# Supplementary Note: Sequential Residue Swaps in a Nanobody Directed at a Bacillota O-Methyltransferase

The target is an O-methyltransferase from Bacillota; the sequence shown may be one domain of it.

Target sequence: MITLDKLEDYALRHDIPIMQKEGITYLINELNKHQAHSVLEIGSAIGYSGMMMALNTKGLLVESIERDDLRYQQALDNIHKYHLTDRIHLIHADALEYDKRLLKFAPYDCLFIDGAKAQYRKFFEKYIDLLKEDGFVLADNLDFHGMIFDIEHIKNRNTRALVRKIKKFKDWIFNHDEYQAHYIELGDGLCLITRKDRK

Starting nanobody, numbered sequentially from its first residue: EVQLVESGGGLVQAGGSLRLSCAASGRTDGIRLMGWFRQAPGKERTFVARILVADGSKYYADSVKGRFTISRDNAKNTVYLQMNSLKPEDTAIYYCAALVLLEDNVFTWYWGQGTQVTVSS

Computed backbone of the complex, before any changes:
């Protein structure tokens, strides 16, 4: 597996959250199992996950949406530095406000949700119709550094409200009529979501 | 500006074969992907097949896997769609498409005019 050690070190030194190694490895393995050709990523940060996916999945096109001005510019610079401008389309937008008809790489084999945690259900509902029938969704950060397991002892009111929304998303997707969800105990908690209907 | 010109459409009996061609011209150095989409009567345009310029990776819609083959002549900027074992359900207007990187982080699709494929039972 091709790694981005300098970028990982940069993120660590600057307290920039990036997907944990176990989690990104799982995602890359799933992409390769599906022989994936395109992925929509909600939440680019500094470009780490998008570049790791592109580097480790032959032929994969990554379309990635990032709202934050600084993170968008950092991701754009990194994509250029690592020579991935042919493989990654980076969009500077709020994913909930973006006109999804402007997306270039749909339909997708994978929808990767790593954006604003409170909005995971909205991201899912907005973009799920662009996922291929045999595609998968992966949502990251569902453990929220362990806080999901003891919500009532979280002191900060805003943090407690956020973690409740994450739990609400988990409860909702695990009871969905059309999709099945599997919790993956790797990294900061992953949720693999696929359509219940078979071929 | 990229121009795409399709050829090879027509009328064929079920079980038959057709080969579509699409020649790209103009500013073709930015082409990153070429492919085929189709639009059946009363339906929206759907994906058929694509090939990436960078590494030749191919991808097919489930409905055509094993029957259709996409290929590309890199020297001529031409993509082909070999369609075998044709079914009445394959009846559609087939559009050539190219995904072009115009400048860093700016992608756009170019489309041909389409060519009619009609499969009679």
């Amino acid at each position: 597996m091709i790694t981005l050690d300098k970028l990982e070190d940069y993120a660590l030194r600057h307290d920039i959250p990036i997907m944990q190694k176990e989690g990104i490895t799982y995602l890359i393995n799933e992409l390769n199992k599906h022989q994936a050709h395109s992925v929509l990523e909600i939440g680019s940060a500094i470009g780490y996950s998008g570049m790791m996916m592109a580097l480790n999945t032959k032929g994969l096109l990554v379309e990635s949406i990032e709202r934050d001005d600084l993170r968008y510019q950092q991701a754009l610079d990194n994509i250029h530095k690592y020579h991935l401008t042919d493989r990654i389309h980076l969009i500077h937008a709020d994913a909930l406000e973006y006109d999804k008809r402007l997306l270039k790489f749909a339909p997708y084999d994978c929808l990767f949700i790593d954006g604003a945690k409170a909005q995971y259900r909205k991201f899912f509902e907005k973009y799920i119709d662009l996922l291929k029938e045999d595609g998968f969704v992966l949502a990251d950060n569902l453990d929220f550094h362990g806080m999901i397991f003891d919500i009532e002892h979280i002191k900060n009111r805003n943090t407690r409200a956020l973690v409740r929304k994450i739990k609400k998303f988990k409860d909702w997707i695990f009871n969905h009529d059309e999709y099945q969800a599997h919790y993956i105990e790797l990294g900061d908690g992953l949720c693999l979501i696929t359509r219940k209907d078979r071929k | 500006e990229v121009q795409l010109v399709e050829s090879g459409g027509g009328l064929v009996q079920a079980g038959g074969s057709l080969r579509l061609s699409c020649a790209a011209s103009g500013r073709t150095d930015g082409i990153r992907l070429m492919g085929w989409f189709r639009q059946a009567p009363g339906k929206e345009r759907t994906f058929v097949a694509r090939i990436l310029v960078a590494d030749g990776s191919k991808y097919y819609a489930d409905s055509v896997k094993g029957r259709f083959t996409i290929s590309r002549d890199n020297a001529k900027n031409t993509v082909y769609l070999q369609m075998n074992s044709l079914k009445p359900e394959d009846t559609a207007i087939y559009y050539c498409a190219a995904l072009v990187l115009l400048e860093d982080n700016v992608f756009t699709w170019y489309w041909g005019q389409g060519t009619q494929v009609t499969v009679s039972s």

All structures and binding outcomes described here are computed from models, and none has been tested by experiment.

## Trial 1: S57→R, L99→F and F107→Y

The starting design is the first incumbent, and this trial makes three swaps in it: S57→R in CDR2, and L99→F and F107→Y in CDR3. Together they are predicted to make binding weaker, so the starting design stays the incumbent. In it, L99 packs against target F105, a loop residue, while F107 packs against F105 and the strand residue H89. S57 only grazes target K58 and G59. The model finds no reliable placement for the triple variant, so no new contacts can be read. One possible factor is charge, since R57 would bring a positive side chain close to target K58, but the three swaps cannot be separated.

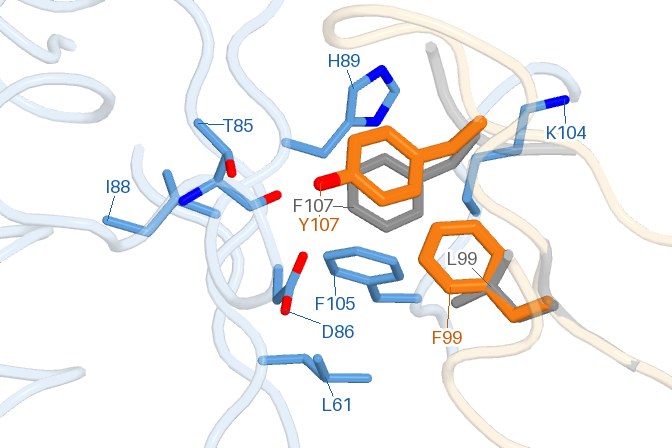
Close-up of L99→F and F107→Y, with the old side chains in gray, the new ones in orange and target residues, including H89, K104 and F105, in blue. Each close-up shows one of several predicted models, with close polar atoms joined by dashes; the text counts only contacts that most of the models share.

## Trial 2: L52→M, K58→T and F107→W

This trial combines L52→M and K58→T in CDR2 with F107→W in CDR3. The consequence for complex formation with the target is a predicted gain, and the triple variant becomes the incumbent. W107 keeps the packing of F107 on target H89 and F105 and adds D86. M52 still packs on L61, but now leans on H37 rather than G59. K58 made only slight contact with H37, and T58 makes no steady contact at all. Elsewhere, L101 now packs on D86 and D104 hydrogen-bonds to H80, while R50 loses its hydrogen bond to the backbone of H37. The larger aromatic surface of tryptophan may contribute, though the trial does not isolate it.

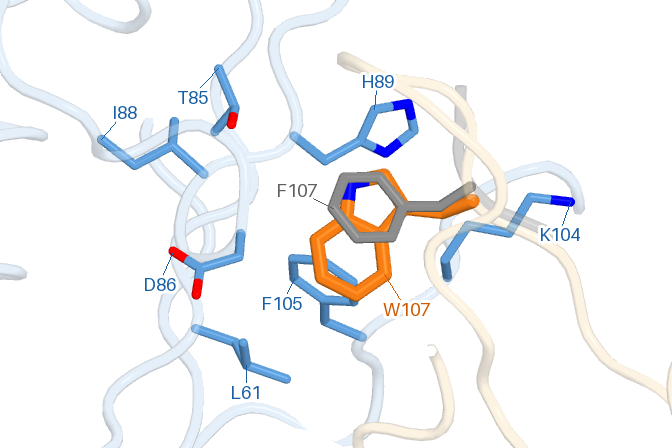
Close-up of F107→W, with target residues including D86, H89 and F105.

## Trial 3: L101→N

A single CDR3 swap, L101→N, is made in the new incumbent. For this variant, the predicted strength of binding shrinks by a large margin, and the incumbent is kept. L101 packs on target D86, a loop residue. With N101 the model no longer settles on a dependable pose, so the fate of that contact is unknown. Asparagine offers less nonpolar surface than leucine, but the loss of one packing contact does not obviously account for so large a drop.

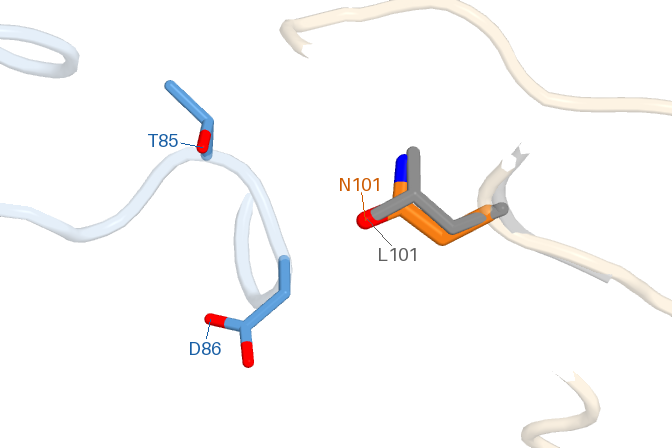
Close-up of L101→N, with target residues T85 and D86.

## Trial 4: R50→I, S57→D, L101→F and N105→L

Four swaps are made at once: R50→I and S57→D in CDR2, and L101→F and N105→L in CDR3. The combination is predicted to make binding much weaker, and the incumbent stands. Before the change, R50 hydrogen-bonds to the backbone of target P107, despite lying near the like-charged K132. S57 hydrogen-bonds to H37 and packs on it, and L101 packs on D86. N105 packs on L76 and L90 and hydrogen-bonds to the backbone of L90. No trustworthy pose emerges for the variant. Isoleucine and leucine have no side-chain hydrogen-bonding groups to replace those of R50 and N105, which probably hurts, but the share of each swap is unknown.

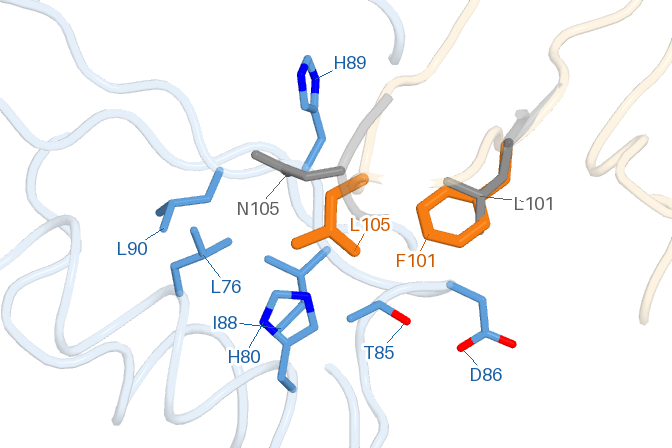
Close-up of L101→F and N105→L, with target residues including L76, D86 and L90.

## Trial 5: R32→N, R50→P, M52→F and L101→Q

The swaps here are R32→N in CDR1, R50→P and M52→F in CDR2, and L101→Q in CDR3. Their joint consequence for complex formation with the target is a large predicted loss, so nothing is carried forward. In the incumbent, R32 makes only marginal contact with target D86, R50 hydrogen-bonds to the backbone of P107, M52 packs on H37 and L61, and L101 packs on D86. The model is unsure where the variant sits. Proline cannot supply the side-chain hydrogen bond that arginine makes, which is a plausible part of the loss, but four swaps are entangled.

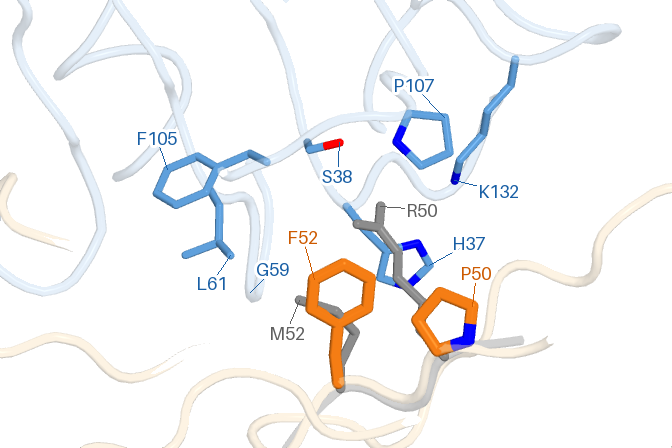
Close-up of R50→P and M52→F, with target residues including H37, L61, P107 and K132.

## Trial 6: W109→E

This trial changes one residue near the end of CDR3, W109→E. For the variant, the predicted strength of binding shrinks greatly, and W109 is retained. W109 hydrogen-bonds to the backbone of target K104, a loop residue. The glutamate variant has no pose the model trusts. An acidic side chain near a lysine might have been expected to fit on charge alone, so the contacts do not explain the result.

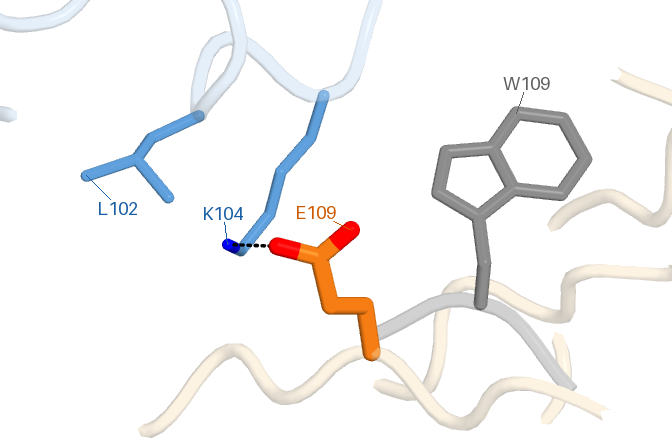
Close-up of W109→E, with target residues L102 and K104.

## Trial 7: W107→Q

The swap is W107→Q, in CDR3. It is predicted to make binding far weaker, and the incumbent remains in place. W107 packs on target D86, H89 and F105, and the model gives no firm position for the variant with Q107. Glutamine is polar and lacks an aromatic ring, so it probably cannot replace tryptophan's broad packing surface. Here a single swap carries the whole effect.

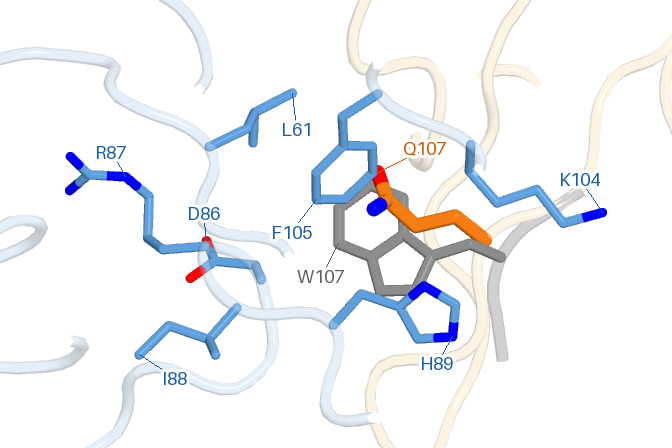
Close-up of W107→Q, with target residues including D86, H89 and F105.

## Trial 8: R32→V

One CDR1 residue changes, R32→V. The consequence for complex formation with the target is a large predicted gain, and V32 enters the incumbent. R32 barely reaches target D86; V32 touches both D86 and the strand residue L61, again only lightly. Elsewhere, R50 gains a hydrogen bond to the backbone of G59, and S57 now packs on K58. A small nonpolar side chain may suit the neighborhood of L61 better than a charged one, but such slight direct contacts do not account for the size of the gain.

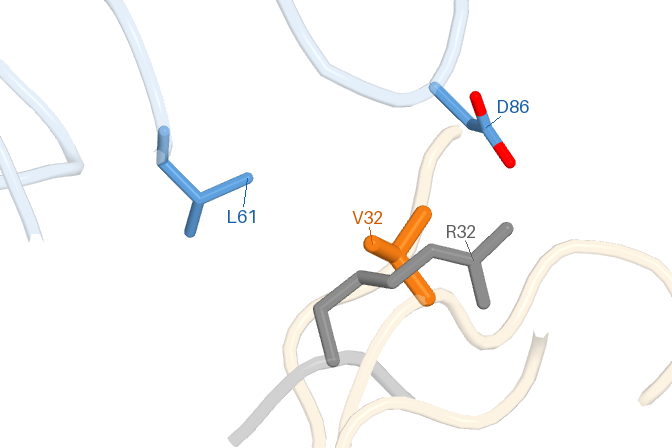
Close-up of R32→V, with target residues L61 and D86.

## Trial 9: N105→D

This trial makes the CDR3 swap N105→D. For the variant, the predicted strength of binding shrinks, and N105 stays. N105 hydrogen-bonds to target Y72 and to the backbone of L90, and packs on L76 and L90. D105 keeps only faint contact with L76, H80 and H89. The two side chains are similar in size, so the negative charge of aspartate, poorly matched to the nonpolar L76 and L90, is a likely reason.

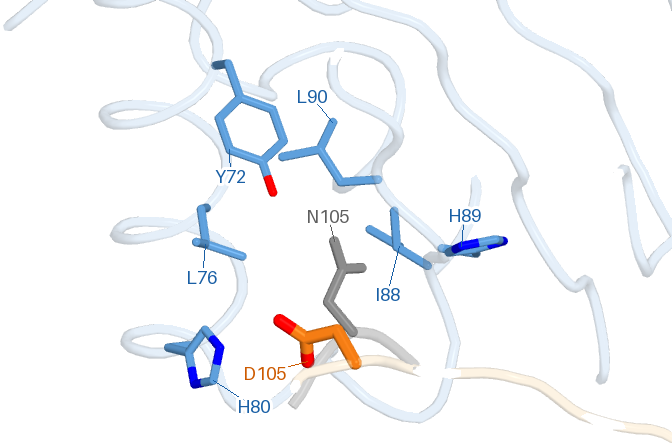
Close-up of N105→D, with target residues including Y72, L76 and L90.

## Trial 10: M52→Q

The swap is M52→Q, in CDR2. It is predicted to make binding much weaker, and M52 is kept. M52 packs on target G59 and L61. Q52 packs on G59 and hydrogen-bonds to its backbone, but no longer packs on L61. Nearby, the binder's own backbone at T58 gains a hydrogen bond to H37, while R50 loses its bond to the backbone of G59 and S57 its packing on K58. Polar glutamine is probably a poorer partner for L61 than methionine, and the new hydrogen bonds do not appear to compensate.

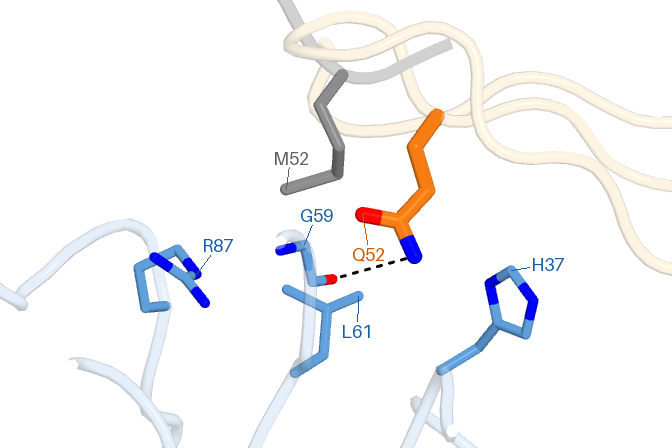
Close-up of M52→Q, with target residues H37, G59, L61 and R87.

## Trial 11: L33→M, R50→G, D55→R and Y59→F

Four swaps are combined: L33→M in CDR1, and R50→G, D55→R and Y59→F in CDR2. Their consequence for complex formation with the target is a large predicted loss, and the incumbent is unchanged. In it, R50 hydrogen-bonds to the backbone of target G59 and Y59 packs on H37, while L33 and D55 make only light contact, with L61 and with K58 and G59 respectively. The variant's pose is too uncertain to interpret. Glycine has no side chain with which to replace R50's hydrogen bond, a probable contributor, though the trial cannot single it out.

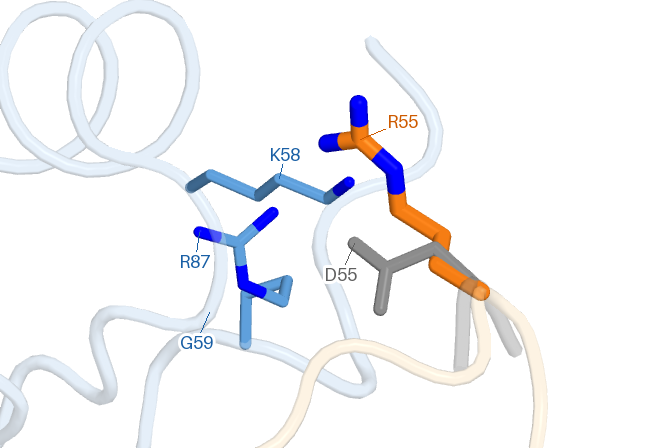
Close-up of D55→R, with target residues K58, G59 and R87.

## Trial 12: S57→Y

A single CDR2 swap is made, S57→Y. For the variant, the predicted strength of binding grows, and Y57 joins the incumbent. S57 packs on target K58, whereas Y57 packs on both K58 and G59. The larger aromatic side chain offers more surface for packing, which probably helps.

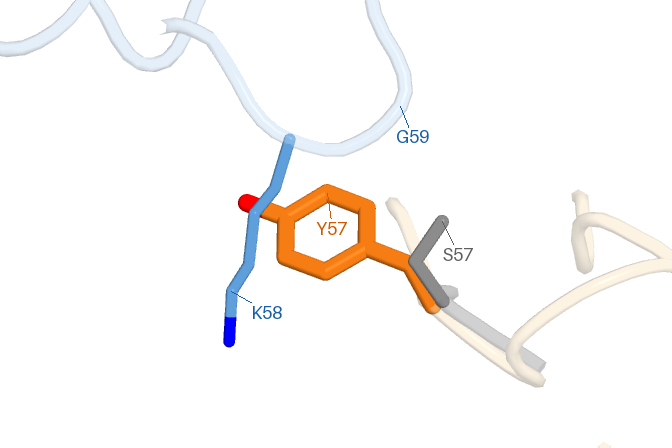
Close-up of S57→Y, with target residues K58 and G59.

## Trial 13: A54→S, Y57→S, V106→I and W109→D

This trial reverts position 57 with Y57→S and adds A54→S in CDR2, plus V106→I and W109→D in CDR3. The set is predicted to make binding much weaker, so the incumbent holds. S57 keeps the packing on target K58 but loses G59. D109 merely grazes K104, where W109 hydrogen-bonds to its backbone. Positions 54 and 106 have no steady target contact before or after. R50 also loses its hydrogen bond to the backbone of G59, while D55 gains packing on K58 and Y59 on K132. The smaller side chains at 57 and 109 may both cost packing surface, but their effects are not separated.

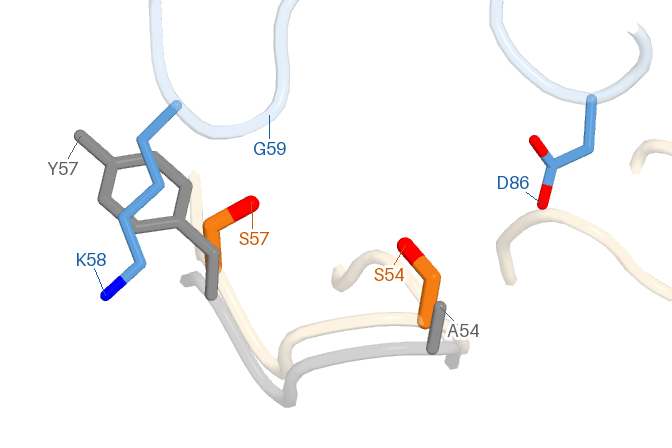
Close-up of A54→S and Y57→S, with target residues K58, G59 and D86.

## Trial 14: L101→H, T108→E and W109→T

Three CDR3 swaps are made together: L101→H, T108→E and W109→T. The consequence for complex formation with the target is a large predicted loss, and none is adopted. H101 keeps the packing on target D86 and adds a hydrogen bond to the backbone of T85. E108 and T109 touch K104 only lightly, and W109's hydrogen bond to the K104 backbone is gone. The whole binder shifts: V32 now packs on L61, and R50 trades its bonds to the backbones of H37 and G59 for bonds to S38 and the backbone of F105. Y57 no longer packs on K58. With contacts both won and lost, the list does not explain so large a drop.

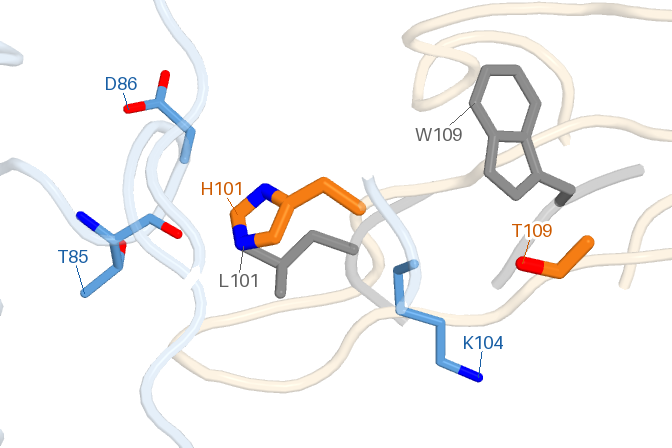
Close-up of L101→H and W109→T, with target residues T85, D86 and K104.

## Trial 15: L99→V, L101→H, T108→E and W109→T

The same three swaps return, now accompanied by L99→V, also in CDR3. For this quadruple variant, the predicted strength of binding grows relative to the incumbent, and all four swaps are carried forward. V99 packs on target K104 and F105, where L99 packed on F105 alone. H101 hydrogen-bonds to the backbone of T85 and packs on T85 and D86. The binder again shifts, with V32 packing on L61, R50 hydrogen-bonding to S38, and framework residue F47 packing on P107. Trial 14 differs only at position 99, so L99→V makes the difference in this setting. Valine's smaller size may suit the shifted pose, but that is a guess.

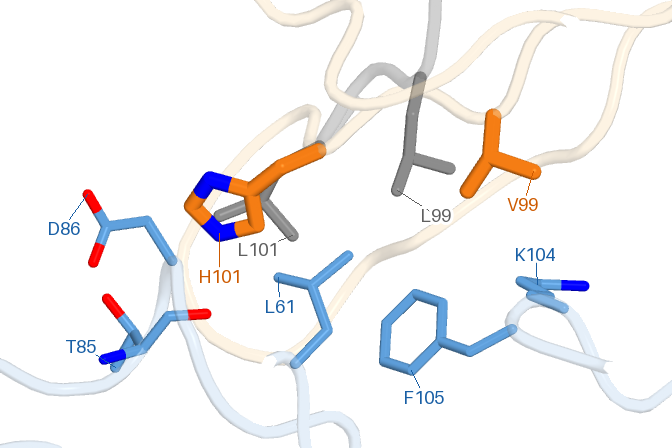
Close-up of L99→V and L101→H, with target residues including T85, D86, K104 and F105.

## Trial 16: N105→T, W107→Y and T109→A

Three CDR3 swaps are made in the latest incumbent: N105→T, W107→Y and T109→A. Together they are predicted to make binding weaker, and the incumbent is retained. T105 packs on target T85 and gives up N105's contacts with Y72, L76 and L90. Y107 gains hydrogen bonds to the backbones of T85, D86 and R87 and still packs on I88, H89 and F105, but no longer on D86 or K104. A109 packs on K104, and D104 gains contact with H80. The shorter threonine probably cannot replace N105's set of contacts, though the blame cannot be assigned to one swap.

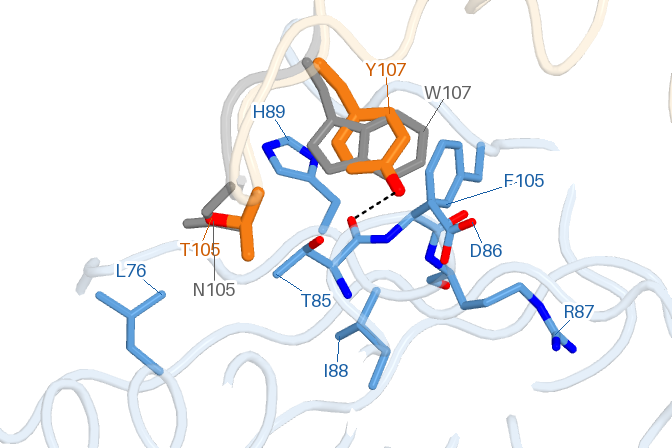
Close-up of N105→T and W107→Y, with target residues including L76, T85, D86, H89 and F105.

## Trial 17: Y57→N

The swap is Y57→N, in CDR2. Its consequence for complex formation with the target is predicted to be about nil, and Y57 is kept. In this pose Y57 packs on target H37. N57 also packs there and adds a hydrogen bond to H37, which may offset the loss of the aromatic ring.

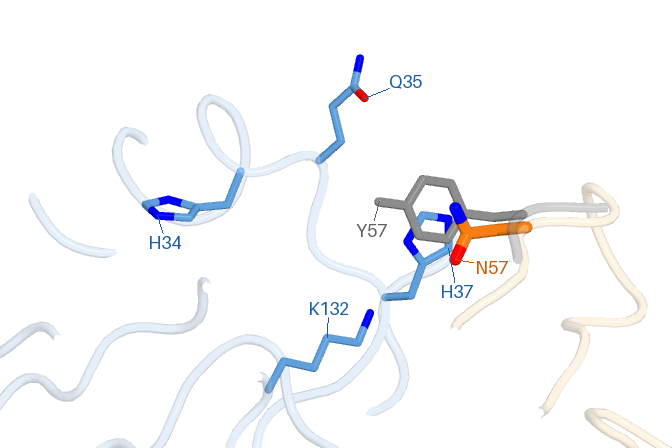
Close-up of Y57→N, with target residues H34, Q35, H37 and K132.

## Overall best design

The best design is the incumbent adopted in trial 15. It is predicted to bind far better than the starting nanobody, and the model is confident of its interface.

Final sequence: EVQLVESGGGLVQAGGSLRLSCAASGRTDGIVLMGWFRQAPGKERTFVARIMVADGYTYYADSVKGRFTISRDNAKNTVYLQMNSLKPEDTAIYYCAAVVHLEDNVWETYWGQGTQVTVSS

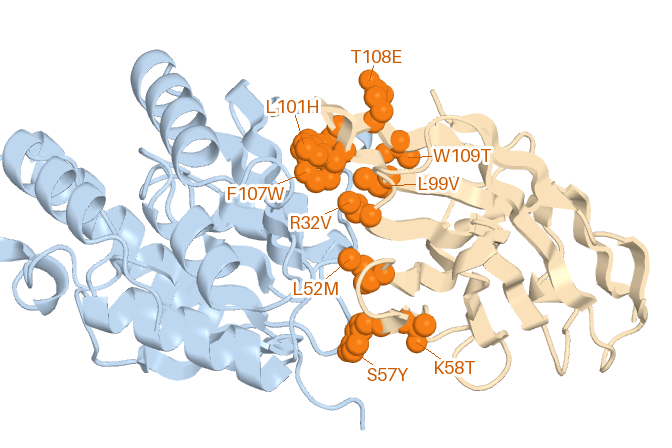
The whole final complex, with the target in pale blue, the binder in pale orange and the side chains that differ from the start as orange spheres.

## What this target wants from a binder

The predictions favor a broad aromatic side chain at position 107, set against target D86, I88, H89, K104 and F105. Tryptophan arrives in a winning combination, and replacing it with glutamine alone is very costly. Tyrosine appears only in losing combinations, so its own effect is unsettled.

At position 105, they favor asparagine, which hydrogen-bonds to Y72 and the L90 backbone while packing on L76 and L90. Aspartate alone is worse; leucine and threonine fail only in company.

In CDR2, an uncharged, flexible nonpolar side chain suits position 52, beside H37 and L61. Methionine serves well there and glutamine alone does not. Arginine at 50 is worth keeping for its hydrogen bonds to S38 and the backbones of F105, A106 and P107, although its replacements were tested only within larger sets. Position 57 is more permissive: tyrosine improves on serine, and asparagine matches tyrosine.

In CDR1, valine at 32 is strongly preferred over arginine, and in the final pose it packs on L61.

The end of CDR3 depends on context. Histidine at 101, glutamate at 108 and threonine at 109 are predicted to help only when valine occupies 99. With leucine at 99, asparagine at 101 or glutamate at 109 is harmful on its own. The predictions therefore favor adjusting these neighbors together, while avoiding polar replacements at 52 and 107 and a negative charge at 105.